A nanobody interface with a Verrucomicrobiales metalloprotease-like domain

The starting design was a 115-residue nanobody (VHH) set against the minimal metalloprotease (MMP)-like domain of a predicted Zn-dependent protease from Verrucomicrobiales. All structures and binding effects were computed, and none was measured experimentally.

Target sequence: MASRDASLDAVADAVIRTTLHSLPEPVRVAAESCVIEAVNLTDCLAAGEALEDDLLGLFEGAALTEAEPESPLQLPRIRLFIDNLWEFAERDTSRFRDEVRITLLHELGHYLGYNEDEIAHRGLE

Starting design: QLQLVESGGGLVQAGGSMRLSCAASRNIEKMTVGWHRQAPGKQRELVAKILAEFAGYADSVKGRFTISRDNTKNTVYLQMNSLKVEDTAVYYCAALDSKTERKYWGQGTQVTVSS

This is the structural model for those sequences.
């Protein structure tokens, strides 16, 4: 099972790269300045983070269209919770790839300042 | 290994305009560049940032300030219009390198808005 977990990391990383590459150049450059990580939510909870146990992804930081005065200039972060994504995909690799892509685009939408509908109209253009 | 130099500050009447420049010693095209300000007795606050073609603003300056960049000159600008006395502060340029997570700061330039 440990080797399958490492394999899931590799699959998720490949989907992340492919998804970012498909983005229009200005959006891709912006997204590459976001820290994007595939992690296990169970590890984050064990580390004491106060997260809901059913998250698929999480955007942390200020959107590109907002400057939060009390926050220093920091790298934003997207985490993809691949343990939950795997279970949500019913442990099917093809569905897992789709869910990784969908979740990443959703969280990128928060980073870019778009709502769900705007992300859907722009994500594959 | 990155130096940022702000210029363009000074004294301006309320309602007036001023443009700040942040010149970088090397290419900052892929960096997030932000303008911060610190008024007397207040904490430093981020007022504008730019990455690629995307610009973000604090609510207190939206519609009055415009951040822009000229990558051929490694320079980022802050155009400040409809200035208010409350905009009086030292303005600092900062750049964040996403690959190294290093943040670089300029020395600051004073903006004083008189009534």
């Amino acid at each position: 099972m440990a080797s399958r977990d490492a394999s899931l990391d590799a699959v998720a990383d490949a989907v992340i790269r492919t998804t970012l590459h498909s983005l229009p150049e200005p959006v891709r450059v912006a997204a590459e300045s976001c820290v994007i990580e595939a992690v296990n939510l169970t590890d984050c909870l064990a580390a004491g983070e106060a997260l809901e146990d059913d998250l698929l992804g999480l955007f942390e930081g200020a959107a590109l269209t907002e400057a939060e005065p009390e926050s220093p200039l920091q790298l934003p972060r997207i985490r993809l919770f691949i343990d939950n994504l795997w279970e949500f995909a019913e442990r099917d690799t093809s569905r897992f790839r789709d869910e990784v892509r969908i979740t990443l685009l959703h969280e990128l939408g928060h980073y870019l300042g778009y709502n769900e509908d705007e992300i859907a109209h722009r994500g594959l253009e | 290994q990155l130096q940022l130099v702000e210029s363009g500050g000074g004294l301006v009447q309320a309602g007036g305009s001023m443009r700040l420049s942040c010149a970088a010693s090397r290419n900052i095209e892929k960096m997030t560049v932000g303008w911060h300000r610190q008024a007397p007795g207040k904490q430093r606050e981020l007022v504008a940032k730019i990455l690629a073609e995307f610009a973000g603003y604090a609510d207190s300056v939206k519609g009055r300030f415009t951040i822009s960049r000229d990558n051929t000159k490694n320079t980022v600008y802050l155009q400040m219009n409809s200035l208010k006395v409350e905009d009086t502060a030292v303005y600092y340029c900062a750049a964040l390198d996403s690959k190294t997570e290093r943040k670089y700061w300029g020395q600051g330039t004073q903006v004083t808005v008189s009534s």

Residues are numbered sequentially along each chain, without an antibody numbering scheme. The binder's CDR2 ran alongside a target loop, where binder G56 and Y57 made backbone hydrogen bonds with target L64 and A67, and binder K49 bonded to the backbone of target A63 and E66. Nearby, binder L51 and F54 covered a largely nonpolar patch formed by the target's helices and L64. Framework, CDR1 and CDR3 residues gathered around target L73, farther along the loop. Each variant was compared with the parent sequence, meaning the best design up to that point.

Variant 1. Changing G to N at position 56 was predicted to impair binding severely. The glycine had paired its backbone with target L64, and the variant had no reliable bound arrangement. Such a close approach between backbones probably left little room for a side chain.

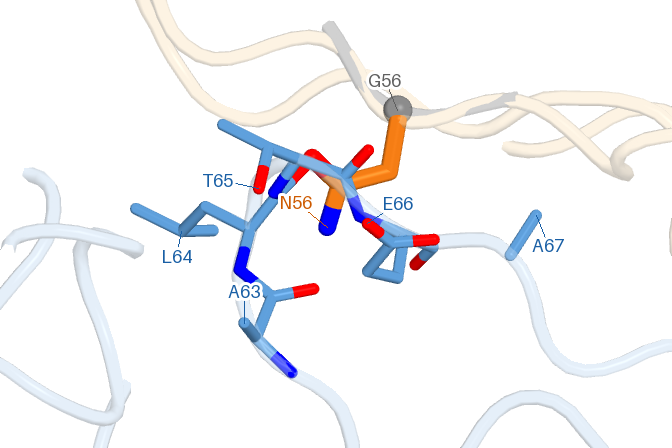
G to N at position 56, overlaid on the parent pose, with the old residue gray, the new one orange and target A63 to A67 blue. Each close-up shows one of several predicted models, with close polar atoms joined by dashes; a bond that most other predictions lack is treated as absent in the text.

Variant 2. With F to H at position 54, the design greatly underperformed in silico. The phenyl ring had lain against target P26, V27, A30, L64 and L112. Histidine is smaller and more polar, probably a poor match for this hydrophobic patch, and no convincing complex emerged.

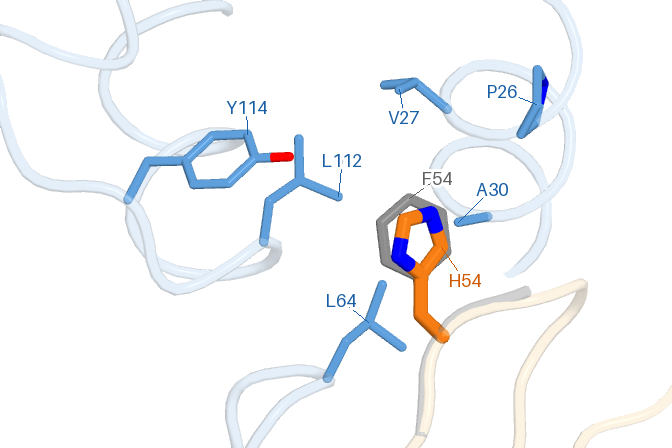
F to H at position 54, overlaid on the parent pose near target P26, V27, A30, L64 and L112.

Variant 3. The change of K to A at position 103 left predicted binding about the same and was not kept. This CDR3 lysine had touched target L73 and hydrogen-bonded to its backbone, whereas alanine made no lasting contact. Some other packing on target L73 and Q74 also went, while binder A52 reached target P26. The lysine appeared dispensable.

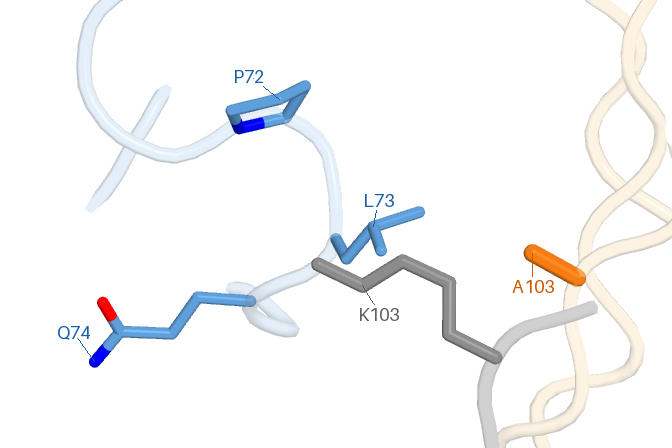
K to A at position 103, beside target P72, L73 and Q74.

Variant 4. Changing A to V at position 55 made little difference in silico, and the parent sequence stayed. Both residues only grazed target L64 and T65, so the added carbons found little to cover. Binder F54 lost contact with target P26 and V27 at no evident cost.

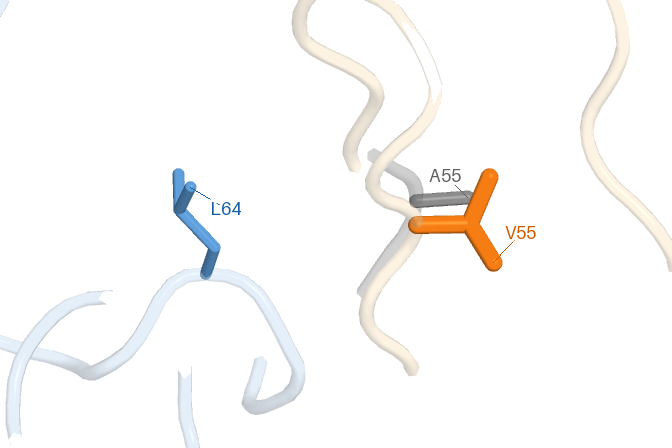
A to V at position 55, beside target L64.

Variant 5. Together, K to Y at position 30, G to W at position 34 and K to F at position 49 were predicted to impair binding greatly. The two CDR1 positions had scarcely met the target, whereas binder K49 had donated hydrogen bonds to target A63 and E66, which phenylalanine cannot do. That loss was a plausible cause, though the changes were not separated and the complex was poorly defined.

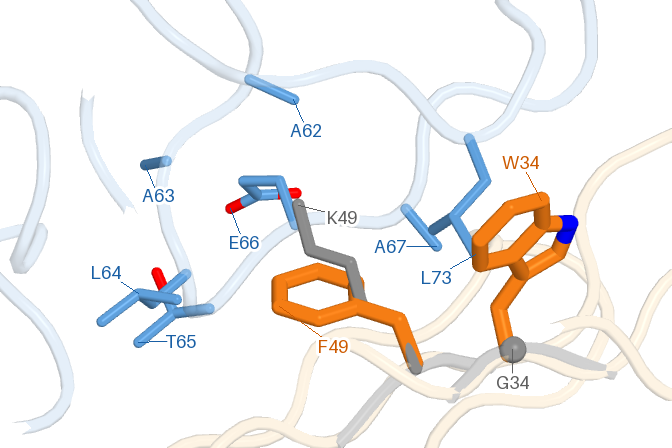
K to F at position 49 and G to W at position 34, overlaid on the parent pose near target A63, E66 and L73.

Variant 6. The variant with S to I at position 98 underperformed by a wide margin in silico. The small CDR3 serine had rested against target S33. Branched isoleucine may have been too bulky so near the helix, and the binder could no longer be placed with confidence.

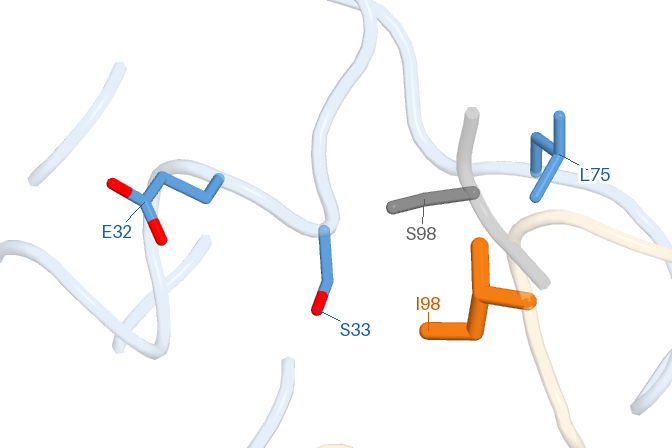
S to I at position 98, beside target E32, S33 and L75.

Variant 7. Changing A to Y at position 95 was predicted to impair binding. The alanine had only brushed target L73, so lost contacts did not explain the result. A large ring at the base of CDR3 might have disturbed that loop, but the modelled complex was too uncertain to tell.

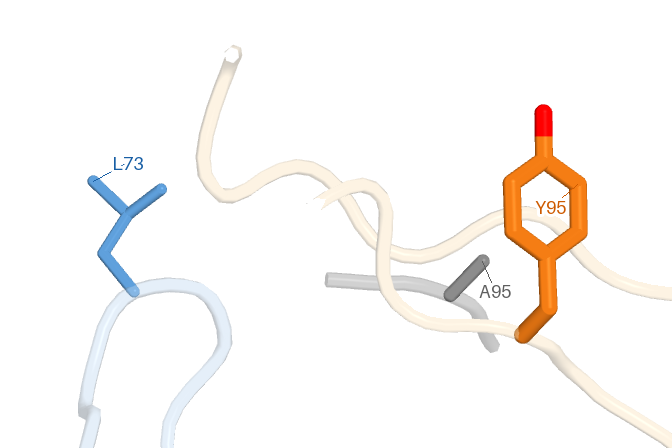
A to Y at position 95, beside target L73.

Variant 8. With L to D at position 51, predicted binding was sharply impaired. Leucine had nestled against target A30, S33 and L64, and the variant found no dependable fit. Burying a carboxylate there would probably strip away its water without offering a positive partner.

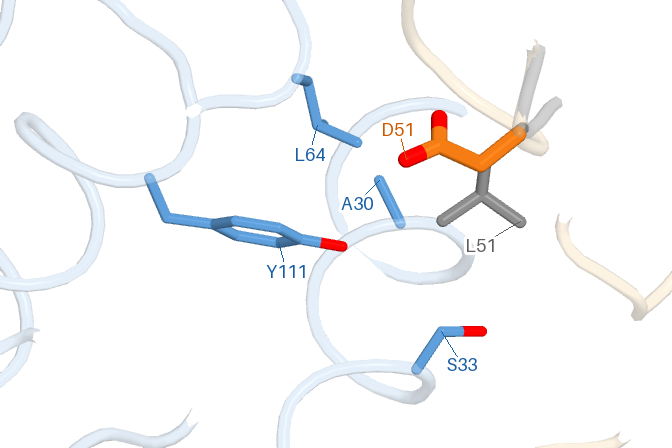
L to D at position 51, overlaid on the parent pose near target A30, S33, L64 and Y111.

Variant 9. A combination of L to F at position 51, Y to G at position 57 and E to S at position 101 underperformed heavily in silico, giving no trustworthy complex. Phenylalanine may have crowded target A30 and L64, glycine may have loosened the backbone bonded to target A67, and serine may have fallen short of target L75. No single change could be blamed.

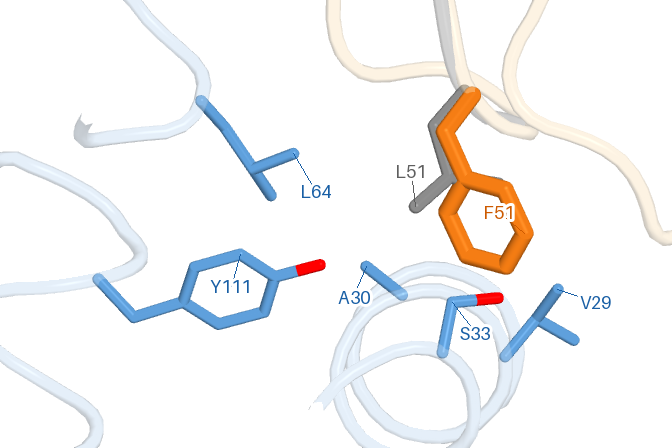
L to F at position 51, overlaid on the parent pose near target V29, A30, S33 and L64.

Variant 10. Changing G to M at position 34 was predicted to improve binding, and this became the parent sequence. Glycine had grazed target L73, and methionine made no persistent target contact. Binder H36 lost its packing on target L73, while binder E45 and L46 lost their respective packing and backbone bond with target P69. The contacts did not explain the gain.

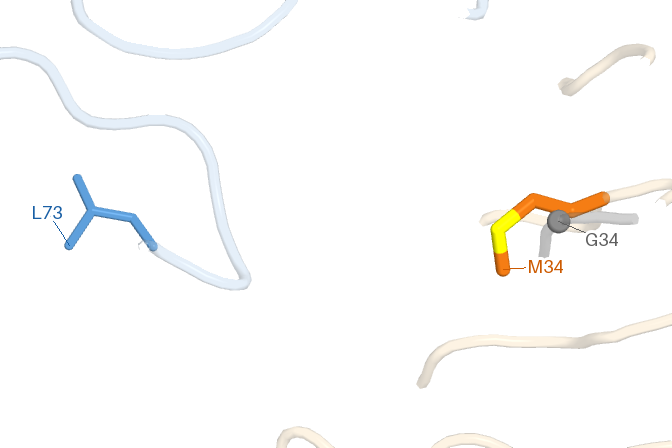
G to M at position 34, beside target L73.

Variant 11. The variant carrying K to N at position 30, F to Y at position 54 and A to K at position 55 greatly underperformed in silico, with no reliable placement. In the parent sequence, binder K30 formed a salt bridge with target E32, which neutral asparagine could not keep. Tyrosine added a hydroxyl at the hydrophobic patch, and the new lysine put a charge near target L64. Any of these could have contributed.

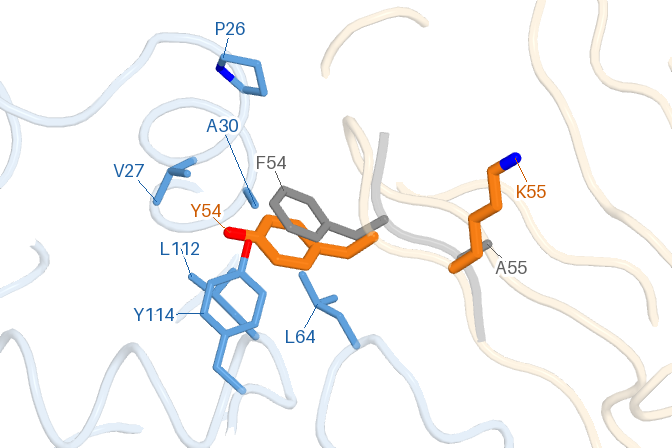
F to Y at position 54 and A to K at position 55, overlaid on the parent pose near target P26, L64 and L112.

Variant 12. With S to A at position 98, the design outperformed the parent sequence in silico and replaced it. Serine had by now been hydrogen-bonded to target S33, and alanine gave up that bond while keeping the packing on target S33 and L75. The hydroxyl may not have repaid the cost of leaving water. Taken with the isoleucine result, this suggested that small size mattered more than polarity.

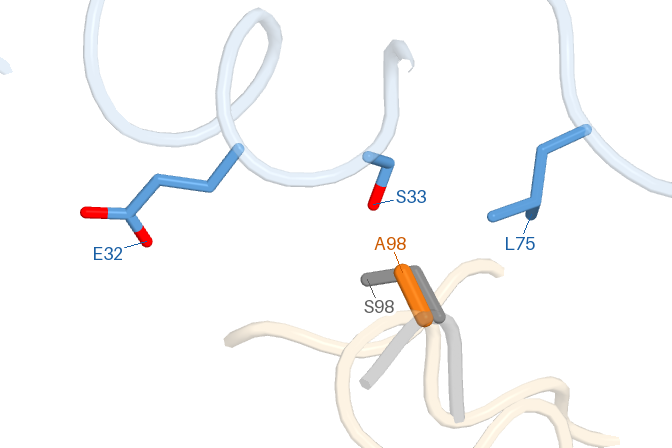
S to A at position 98, beside target E32, S33 and L75.

Variant 13. Combining K to M at position 49, G to I at position 56 and Y to Q at position 57 was predicted to impair binding severely, and left the complex ill-defined. Methionine could not replace lysine's bonds to target A63 and E66, and isoleucine probably obstructed the backbone pairing with target L64. Binder Y57 had only skimmed the loop in this parent sequence, but its share in the result was unknown.

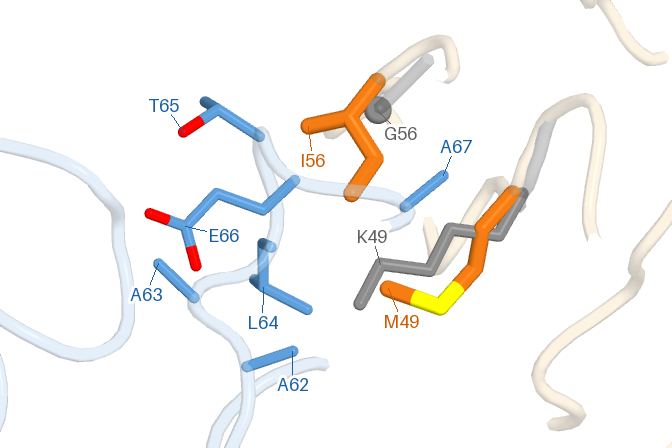
K to M at position 49 and G to I at position 56, overlaid on the parent pose along target A62 to A67.

Variant 14. The change of L to F at position 96 was roughly neutral in silico and was not carried forward. Leucine had lightly touched target Q74 and L75. The ring settled against target L75 as binder A98 lost that contact, so one interaction may simply have replaced another.

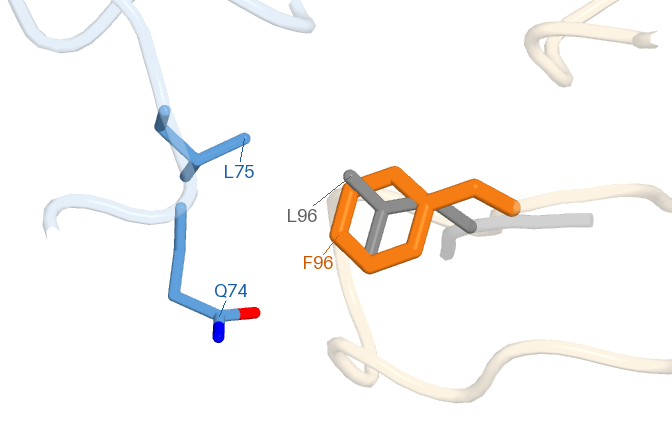
L to F at position 96, beside target Q74 and L75.

Variant 15. With M to F at position 31, A to P at position 55 and L to F at position 96, the design underperformed badly in silico and had no credible fit. None of the old residues had made firm target contact, and the change at position 96 had been neutral alone. Proline may have distorted CDR2 between binder F54 and G56, or binder F31 may have upset the packing of CDR1.

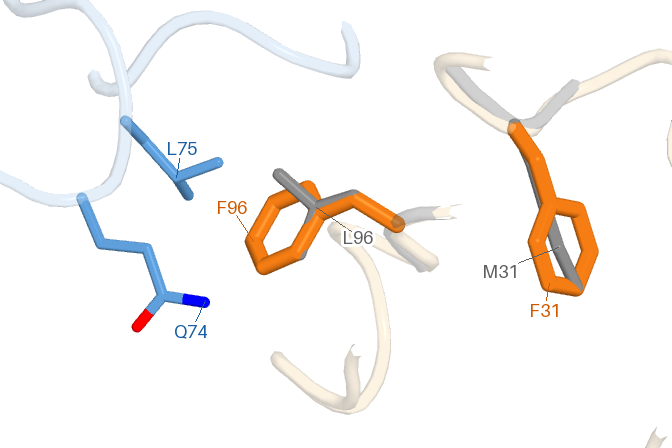
L to F at position 96 and M to F at position 31, overlaid on the parent pose with target Q74 and L75.

Variant 16. Changing K to V at position 49, G to N at position 56 and A to M at position 58 strongly impaired predicted binding, and no well-defined complex remained. The asparagine had been damaging alone and might have sufficed here. Valine also removed the amine that bonded to target A63 and E66. The effect of methionine, where alanine had grazed target A67, could not be judged.

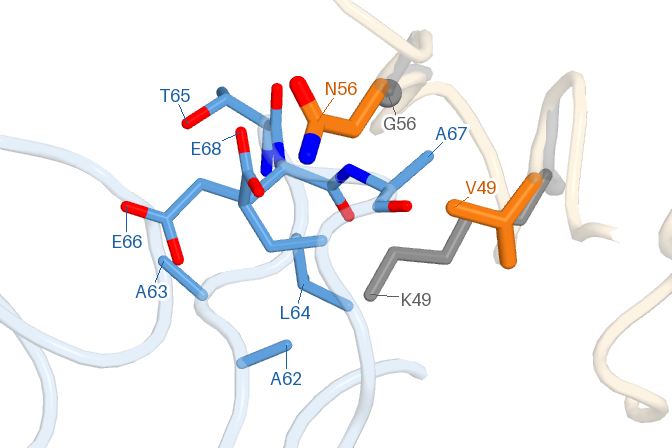
G to N at position 56 and K to V at position 49, overlaid on the parent pose along target A62 to E68.

Variant 17. Together, M to G at position 34, A to W at position 58 and K to T at position 103 were predicted to improve binding, and all were kept. Alanine had hardly reached target A67, whereas tryptophan lay against target P69, a familiar pairing of an aromatic face with proline. Binder G34 and T103 only brushed target L73. The framework contacts with target P69 and L73 lost in variant 10 returned, while binder A98 left target L75. The new ring and the restored contacts may both have helped, but no change was isolated.

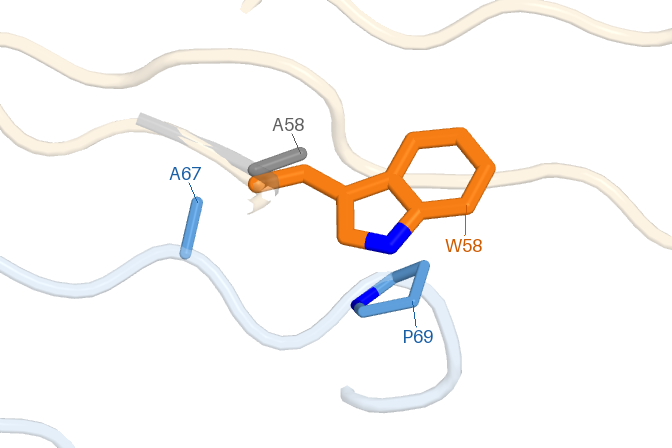
A to W at position 58, beside target A67 and P69.

Variant 17 was the best design overall and far outperformed the starting design in silico. With position 34 back to glycine, it differed by A to W at position 58, S to A at position 98 and K to T at position 103.

Final design: QLQLVESGGGLVQAGGSMRLSCAASRNIEKMTVGWHRQAPGKQRELVAKILAEFAGYWDSVKGRFTISRDNTKNTVYLQMNSLKVEDTAVYYCAALDAKTERTYWGQGTQVTVSS

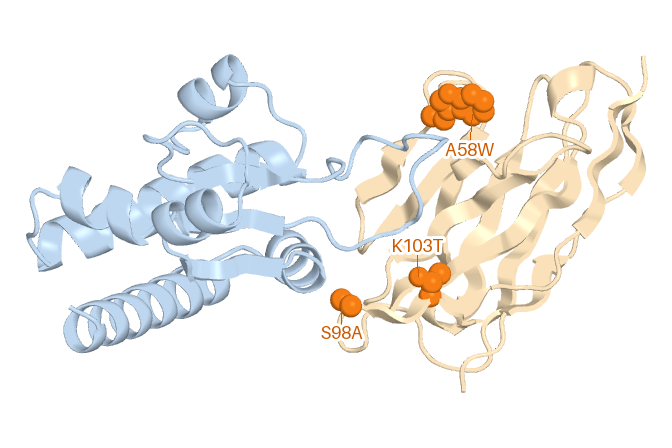
The final complex, with the target pale blue, the binder pale orange and side chains that differ from the start as orange spheres.

The predictions favored a binder anchored through CDR2. Leucine at position 51 and phenylalanine at 54 suited the hydrophobic surface around target A30 and L64, and glycine at 56 suited backbone pairing with the target loop. Lysine at 49 supplied hydrogen bonds to that loop, although it was only ever changed in combination. The best design also had a small alanine at 98 against target S33, a tryptophan at 58 on target P69, a lysine at 30 opposite target E32, and framework packing on target P69 and L73. Binder positions 55, 96 and 103 tolerated the single changes tried. The predictions argued against a carboxylate at 51, a polar ring at 54, a side chain at 56, and bulk at 95 or 98.